# Case study: a helical minibinder against a VRR-NUC domain protein

The target is a VRR-NUC domain-containing protein from Apibacter.

Target sequence: MSKTLKTYNSTPPIDKEKKIARKRNNLESKLQRACIKWFKYQYPQEVIFAIPNGGKRSKIEAAIMKGEGVLQGVSDLFVMSGKNGYNGLFVEMKTGSNTLSSYQKQFIKTAQDKGYKTEVCYSFEEFIEKVTEYLN

Starting binder sequence: SMLNFIKQLKNPKIRKQAKKINKLIKKKKKIKKIIKAFKKLEKLVPKDNPAYEPIKEIISKLENGEIDDDYEEIKINFSFIVVHHLLSEKQ

Predicted complex (target, then binder):
Amino acid sequence: MSKTLKTYNSTPPIDKEKKIARKRNNLESKLQRACIKWFKYQYPQEVIFAIPNGGKRSKIEAAIMKGEGVLQGVSDLFVMSGKNGYNGLFVEMKTGSNTLSSYQKQFIKTAQDKGYKTEVCYSFEEFIEKVTEYLN
Amino acid sequence: SMLNFIKQLKNPKIRKQAKKINKLIKKKKKIKKIIKAFKKLEKLVPKDNPAYEPIKEIISKLENGEIDDDYEEIKINFSFIVVHHLLSEKQ
């Protein structure tokens, strides 16, 4: 009853650029998770939360989410603490040479106009420095 | 900077080795040198320290080629080990 199922797993090679992009997405997740753990350790009485906007969507799913109020370009993290005249801090996490999308730039400008502090962080150290500067 | 967090480590041998690793990563030294430096850190960290298993894990990934000279990934893993694991047990 035992089947010799596979002598070979033969799939087409993944495009090098797609493999690099998948690895960078994993790295961005590691960076963000490290930032969240550090924040909760350092500021246990402050509130930070993620605004997840990632993932693949069909046109139908995207339309439903837009109708539910999902806004393109919202920053990855929000620190729910008003400081120095600001109503809170939005943080966009980036790795490598990734740049802001036009949607992200528009959200950041709108948040600033509405009295929020915004930061774009490319490293764990930068996140620590910017958040510490904001909260102290 | 990462150096500011490393300076907060209370154990002087661990602090010195963490400074060495930080410098090797910043200067993008050969991976085998970085592996040796992590192995020295592993020897200094008690097995019941939360950092012990993450240090073993990054050594394994570097030895197996899973990190492929990606110094940004090495830096993130190292920074997490220092800030989240090593600092959390002091005090």
């Amino acid at each position: 009853m035992s089947k010799t199922l596979k002598t070979y797993n033969s799939t087409p090679p993944i495009d090098k650029e797609k493999k690099i992009a998948r690895k960078r997405n994993n790295l961005e997740s590691k960076l963000q998770r490290a930032c969240i753990k550090w924040f909760k350790y350092q500021y246990p009485q402050e509130v930070i939360f993620a605004i997840p906007n990632g993932g693949k969507r069909s046109k139908i799913e995207a339309a439903i989410m837009k109708g539910e109020g999902v806004l393109q370009g919202v920053s990855d993290l929000f620190v729910m603490s008003g400081k120095n005249g600001y109503n809170g801090l939005f943080v966009e996490m980036k790795t490598g040479s990734n740049t802001l999308s036009s949607y992200q730039k528009q959200f950041i400008k709108t948040a600033q106009d509405k009295g929020y502090k915004t930061e774009v962080c490319y490293s764990f150290e930068e996140f620590i420095e910017k958040v510490t500067e904001y909260l102290n | 900077s990462m150096l500011n967090f490393i300076k907060q480590l209370k154990n002087p041998k661990i602090r010195k080795q963490a400074k060495k690793i930080n410098k090797l990563i910043k200067k993008k030294k050969k991976i085998k040198k970085i592996i040796k430096a992590f192995k020295k850190l592993e020897k200094l960290v008690p097995k019941d320290n939360p950092a012990y298993e993450p240090i073993k894990e990054i050594i394994s990934k570097l030895e197996n080629g899973e990190i492929d000279d990606d110094y940004e990934e090495i830096k993130i893993n190292f920074s997490f080990i220092v800030v989240h694991h090593l600092l959390s047990e002091k005090q």

Every structure and every outcome below is computed, not measured: a structure prediction model proposed each complex, and its own confidence in the interface was used to judge each sequence change.

## F80K

The first template, meaning the best design so far, is the starting binder. F80 lies on the binder's fifth helix, where its ring rests against the target's A34 and K37. The candidate replaces it with lysine.

F80K is predicted to bind worse, and the template stands. The model finds no reliable placement for K80, so there are no new contacts to compare. Charge probably matters: a lysine here would sit near the target's own K37, and like charges repel.

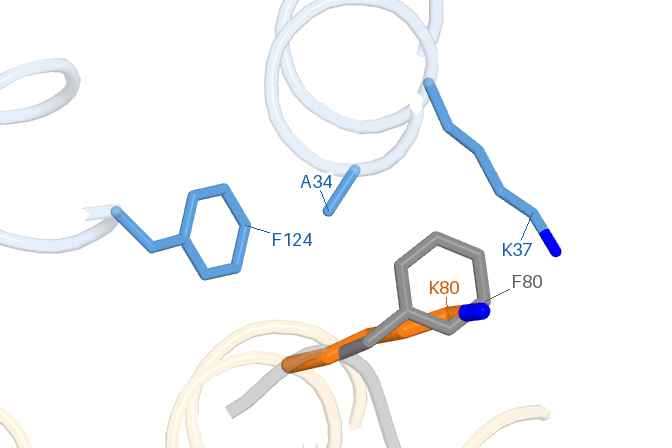
F80K, with the old side chain in gray, the new one in orange and the target's A34, K37 and F124 in blue. Only one of the repeated predictions is pictured each time, with dashes for its possible hydrogen bonds; the text goes by what most predictions agree on, which may be fewer bonds.

## E66N and V83N

Two substitutions come together. E66, in a loop of the binder, makes only marginal contact with the target's K23. V83, on helix 5, sits against the target's F124. Both become asparagine.

The pair is predicted to be harmless, neither better nor worse, and is not carried forward. N66 has no lasting contact, while N83 turns up against the target's I128 instead of F124. Elsewhere, the binder's S79 gains a hydrogen bond to E125 and its S88 reaches Y41. These gains may offset the lost contacts, though the pair cannot show what each change does alone.

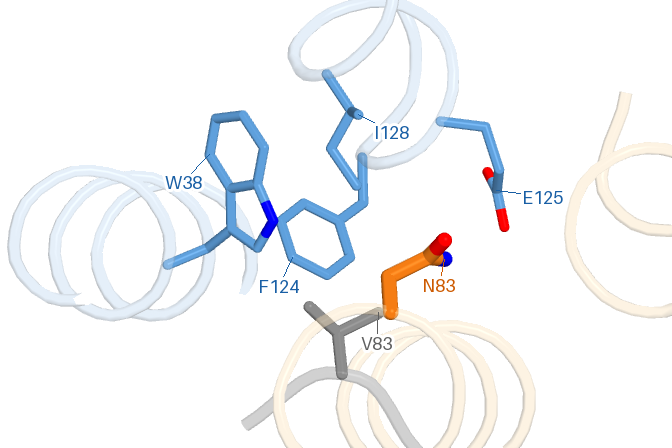
V83N, shown with the target's W38, F124, E125 and I128.

## F80V and H84E

Position 80 is tried again, now with a smaller hydrophobic residue. F80 still covers the target's A34 and K37; H84, one turn further along helix 5, also touches K37. The candidate carries valine at 80 and glutamate at 84.

It is predicted to bind better, and both substitutions enter the template. V80 now contacts the target's K30, and E84 stays on K37 while adding a salt bridge to it. The binder's E57 also pairs with K30, although S79 loses F124. A negative side chain facing a lysine is a plausible source of the gain, but the two changes are not separated here.

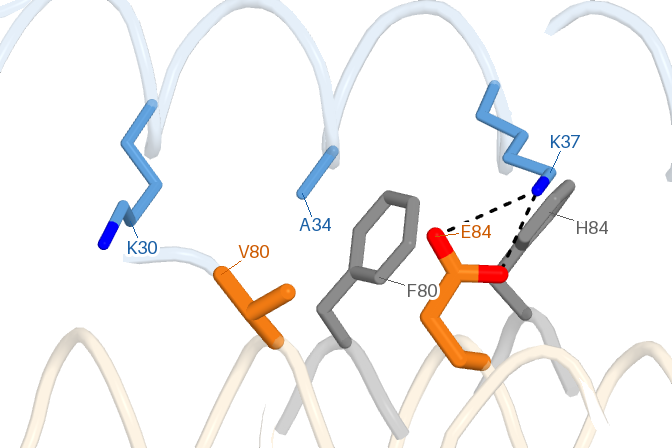
F80V and H84E, shown with the target's K30, A34 and K37.

## N77Y

N77, on helix 5, forms a hydrogen bond to the target's K30. The candidate puts a tyrosine there.

This is expected neither to help nor to hurt, so N77 stays in the template. Y77 trades the hydrogen bond for packing against the target's L27 and K30. The binder's K61 no longer crowds K30 with a like charge, but F5 loses its contact with E125. Gains and losses may roughly cancel.

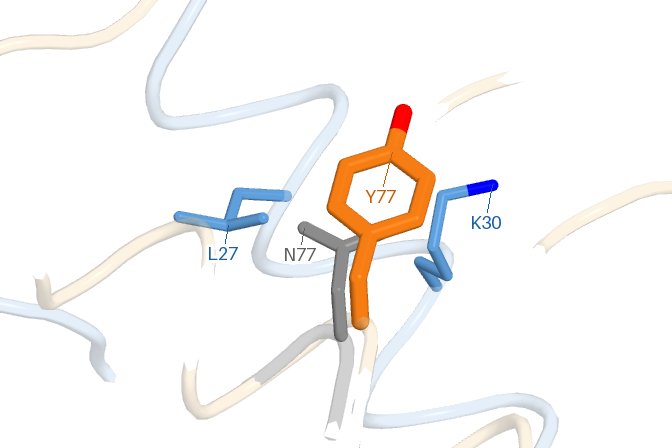
N77Y, shown with the target's L27 and K30.

## S79A and L86V

Both residues are on helix 5. S79 grazes the target's F124 and E125, and L86 has no lasting contact with the target. They become alanine and valine.

The candidate is predicted to bind better, and both substitutions are carried forward. A79 now lies firmly against F124, and V86 reaches Y41. The binder's M2 and F5 also meet F124, and F5 meets W38, while F5 loses E125 and I76 loses T95. Swapping a polar serine for a small nonpolar residue suits an aromatic neighbor, which may contribute, but the credit cannot be divided.

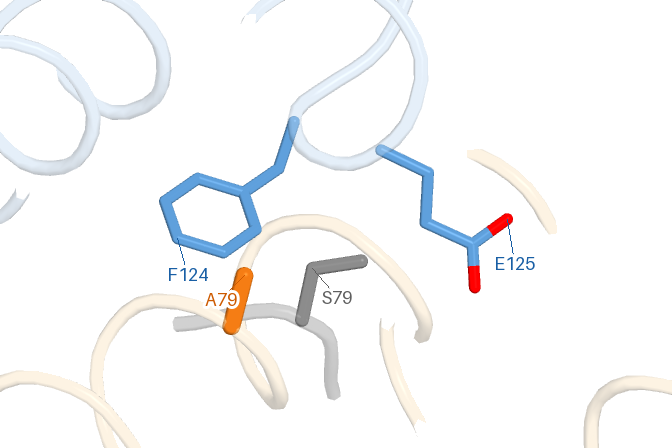
S79A, shown with the target's F124 and E125.

## N77Y on the current template

The same substitution returns in a changed setting. N77 again holds a hydrogen bond to the target's K30, and tyrosine again replaces it.

This time N77Y is predicted to be helpful, and it joins the template. Y77 packs on K30, the binder's Q8 gains a hydrogen bond to the target's Q42, and K61 again loses its unfavorable closeness to K30. The value of the tyrosine seems to depend on its surroundings, but the contacts do not settle why it helps only now.

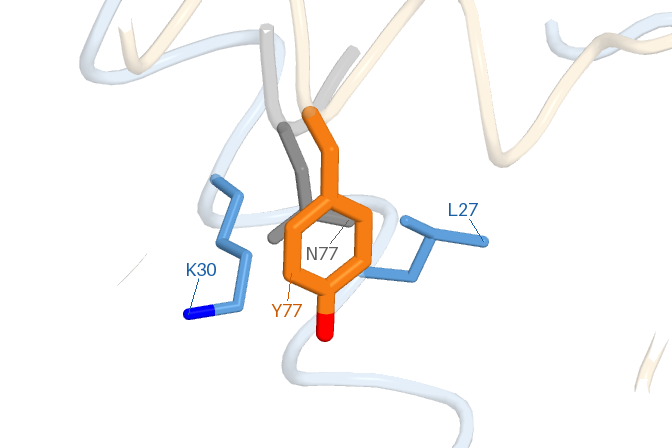
N77Y on the later template, shown with the target's L27 and K30.

## S60K

S60 is on helix 4 of the binder and has no lasting contact with the target. The candidate makes it a lysine.

S60K is expected to hurt, and the template is unchanged. K60 makes no lasting contact either, so the contacts do not explain the result.

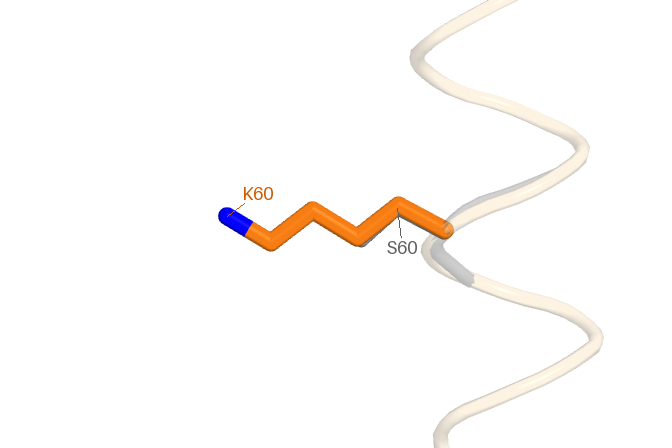
S60K, with the old binder laid onto the new pose; no target residue is close enough to be drawn.

## F5L and K61L

F5, on the binder's first helix, sits among three aromatic residues of the target: W38, Y41 and F124. K61, on helix 4, has no lasting contact. Both become leucine.

The candidate is predicted to bind far worse, and neither substitution is kept. L5 holds on to F124 alone, L61 touches nothing steadily, and the binder's Q8 loses its hydrogen bond to Q42. Leucine lacks the flat aromatic ring that suits such neighbors, which probably counts, although K61L could also play a part.

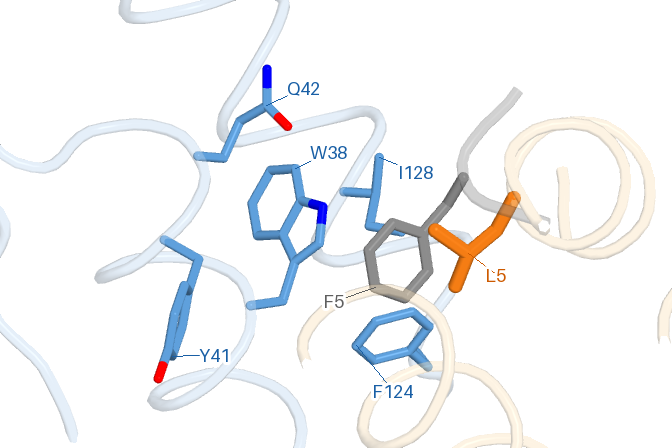
F5L, shown with the target's W38, Y41, Q42, F124 and I128.

## I76M

I76, near the middle of the helix 5 contact surface, packs against the target's L27, K30 and L31. Methionine is also hydrophobic, but longer and more flexible.

I76M is predicted to be very harmful, and isoleucine stays. The model gives M76 no dependable position, so its contacts cannot be read. The flexible chain may fill this site less well than the compact, branched one.

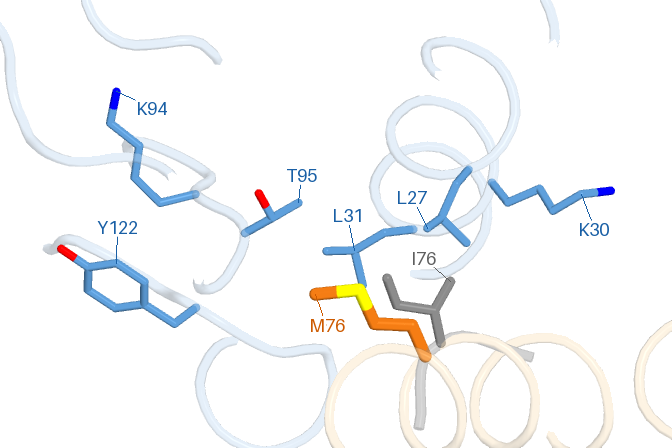
I76M, with the variant laid onto the earlier design's pose, shown with the target's L27, K30, L31, K94, T95 and Y122.

## A79W

A79 is the small residue resting on the target's F124. The candidate swaps it for tryptophan, the largest side chain.

It is predicted to bind far worse, so A79 remains. W79 still meets F124 and adds S123, so contact is not what is missing. Sheer bulk is the likelier problem, if the space here is tight.

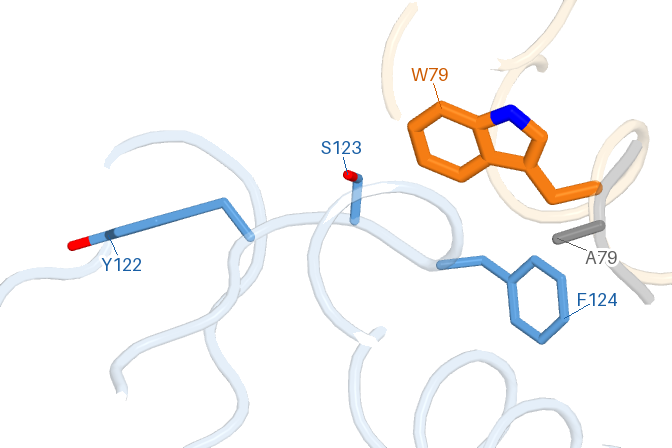
A79W, shown with the target's Y122, S123 and F124.

## V83L

V83 packs on the target's K37 and F124. Leucine is slightly larger and equally nonpolar.

V83L is predicted to be harmful, and the template keeps valine. L83 touches A34, K37 and W38 but gives up F124. The binder's F5 loses Y41, and Q8 loses its hydrogen bond to Q42. The extra size may disturb neighboring contacts.

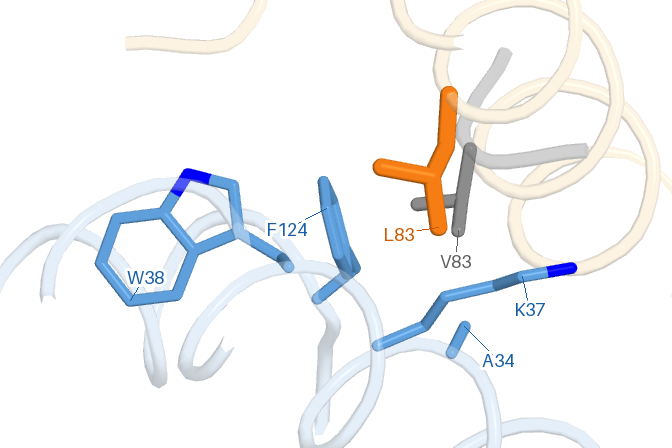
V83L, shown with the target's A34, K37, W38 and F124.

## E57D

E57, on helix 4, forms a salt bridge with the target's K30. Aspartate carries the same charge on a shorter side chain.

The candidate is expected to hurt, and E57 stays. D57 has no lasting contact with the target; it is probably too short to reach the lysine.

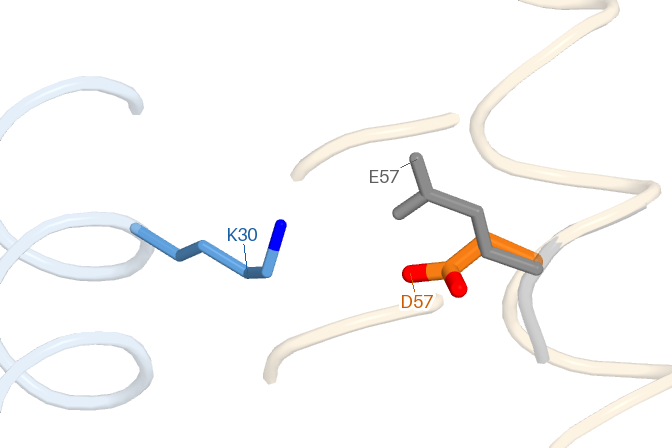
E57D, with the old binder laid onto the new pose, shown with the target's K30.

## V80D

V80 packs on the target's K30. Aspartate would bring a negative charge to a neighborhood of lysines.

Even so, V80D is predicted to bind worse, and valine is retained. D80 does form salt bridges, to both K30 and K37, yet they do not make up for the change. The site may favor a nonpolar side chain over a charged one.

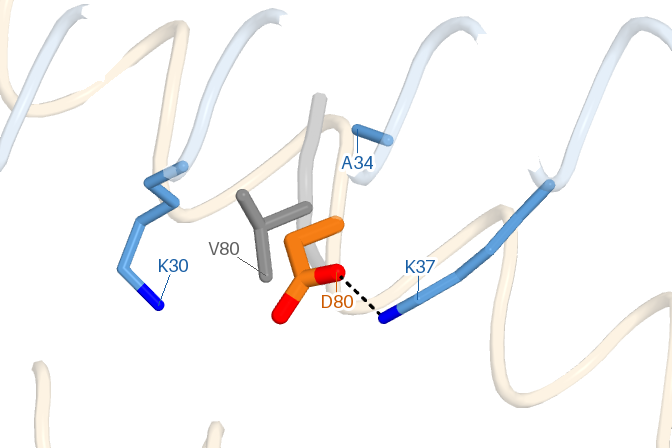
V80D, shown with the target's K30, A34 and K37.

## L87V

L87, toward the end of helix 5, packs on the target's K37 and Y41. The candidate trims it to valine.

L87V is predicted to be helpful and enters the template. V87 touches the same two residues, so the contacts do not reveal where the gain comes from.

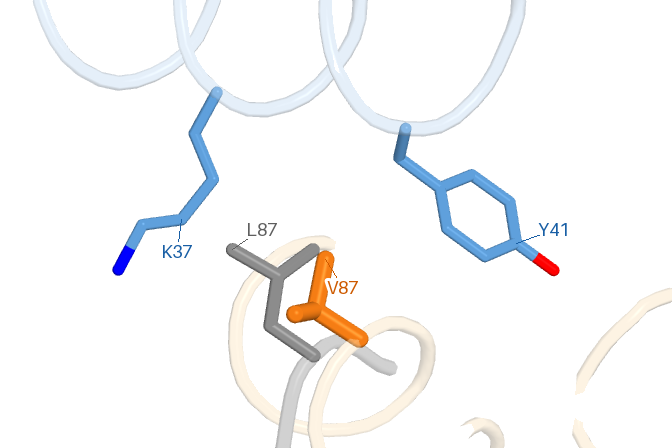
L87V, shown with the target's K37 and Y41.

## E84R

E84 packs on the target's K37 and forms a salt bridge with it. Arginine reverses the charge.

The candidate is predicted to bind worse, and E84 stays. The binder settles in a different pose, in which R84 packs on Y41 and its side chain hydrogen-bonds to that residue's backbone. Losing the attraction to K37 is a likely cause.

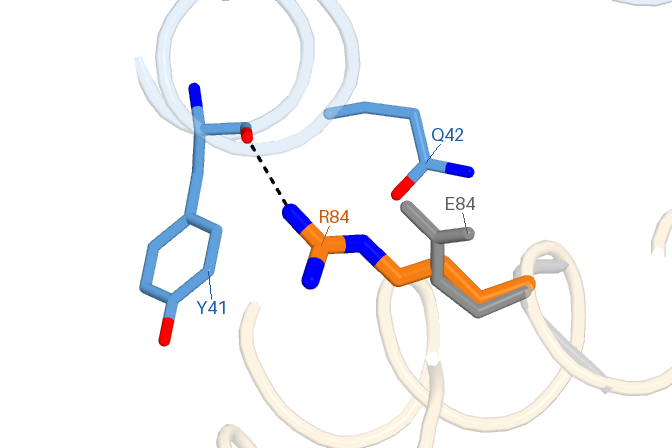
E84R, with the old binder laid onto the new pose, shown with the target's Y41 and Q42.

## A79D and K90R

A79 packs on the target's F124, and K90, near the binder's C-terminus, packs on Y41. They become aspartate and arginine.

Together they are predicted to be very harmful, and neither is kept. D79 still touches F124, and R90 adds a hydrogen bond to Y41, while Q8 loses the one to Q42. A charged group against an aromatic ring is a plausible culprit, but the pair leaves this unproven.

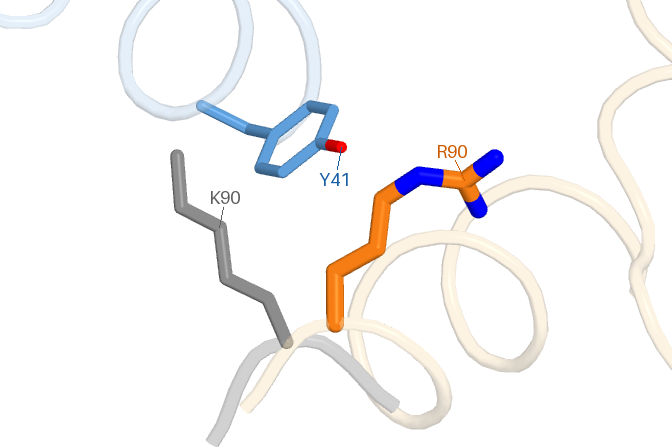
K90R, shown with the target's Y41.

## E72G and A79T

E72, at the start of helix 5, is well connected: it forms a salt bridge with the target's R24, packs on T95, and its side chain hydrogen-bonds to the backbone of G96. A79 packs on F124. The candidate has glycine and threonine instead.

It is expected to hurt, and the template holds. G72 has no lasting contact, whereas T79 stays on F124. Salt bridges appear from the binder's E57 to K30 and from K75 to E125, but M2 loses its contacts with F124 and E125, and F5 loses Y41. Glycine has no side chain to replace what E72 did, which may outweigh the gains.

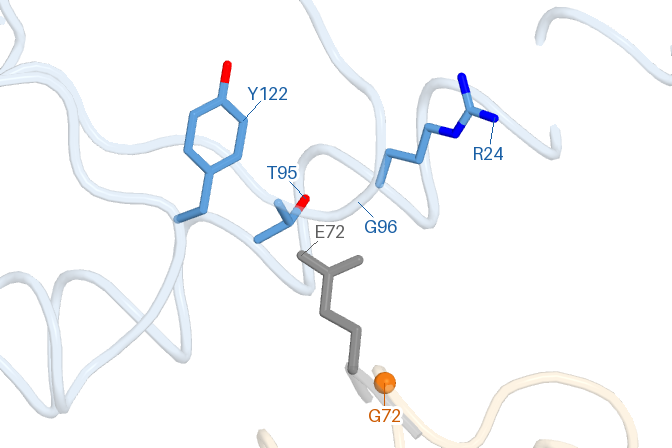
E72G, shown with the target's R24, T95, G96 and Y122.

## E72L and V86I

E72 has the same three partners as before, and V86 packs on the target's Y41. They become leucine and isoleucine.

The candidate is predicted to bind worse, and neither substitution is adopted. L72 only skims T95 and G96, I86 stays on Y41, and M2's backbone loses its hydrogen bond to E125. Leucine cannot form a salt bridge with R24, a probable though not isolated cause.

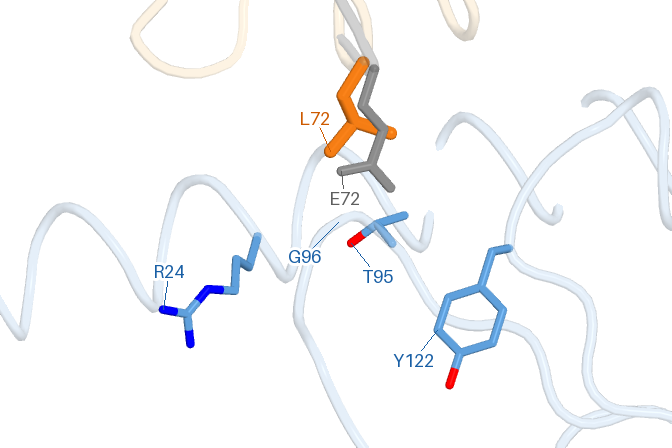
E72L, shown with the target's R24, T95, G96 and Y122.

## The best design

The overall best is the template as it stood after L87V. It carries N77Y, S79A, F80V, H84E, L86V and L87V, and is predicted to bind far better than the starting binder.

Final binder sequence: SMLNFIKQLKNPKIRKQAKKINKLIKKKKKIKKIIKAFKKLEKLVPKDNPAYEPIKEIISKLENGEIDDDYEEIKIYFAVIVVEHVVSEKQ

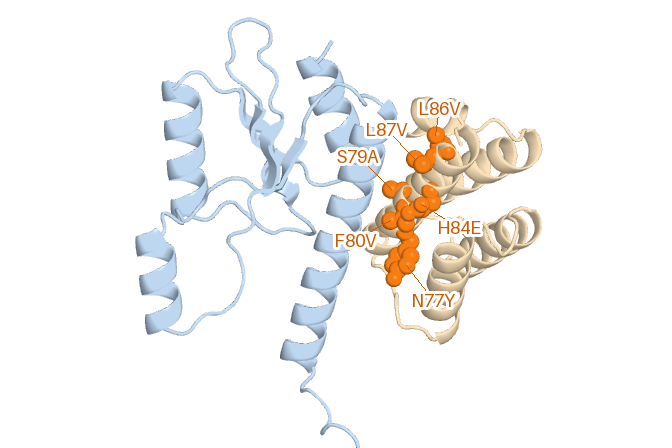
The whole final complex, with the target in pale blue, the binder in pale orange and the side chains that differ from the start as orange spheres.

## What this target wants from a binder

The predictions favor a binder helix, here helix 5, that matches a target surface of lysines interspersed with nonpolar and aromatic residues. Opposite the target's L27, K30 and L31, they favor isoleucine at 76; methionine fares far worse. Near K30, valine is the best residue tried at 80, while lysine and aspartate both fare worse in their respective templates. Tyrosine at 77 is favored only in the later setting.

Negative charge pays where it meets a positive partner without displacing a needed nonpolar contact. Glutamate at 84 suits K37, and arginine there is unfavorable. Glutamate at 72 serves R24 and G96; both replacements look worse, though each came with a second change. Glutamate at 57 is preferred to aspartate, even though its salt bridge to K30 is not a steady feature of the final model.

Around the target's W38, Y41 and F124, the predictions favor an aromatic residue at 5, with the caution that its leucine variant also changed K61. They favor a small nonpolar residue at 79: tryptophan is clearly unfavorable, while aspartate and threonine were tested only in pairs. Valine suits 83 better than leucine, and 87 likewise, though the contacts do not explain the latter.

What to avoid, then, is added positive charge facing the lysines, excess bulk against F124, and the assumption that a new contact or salt bridge must improve the whole.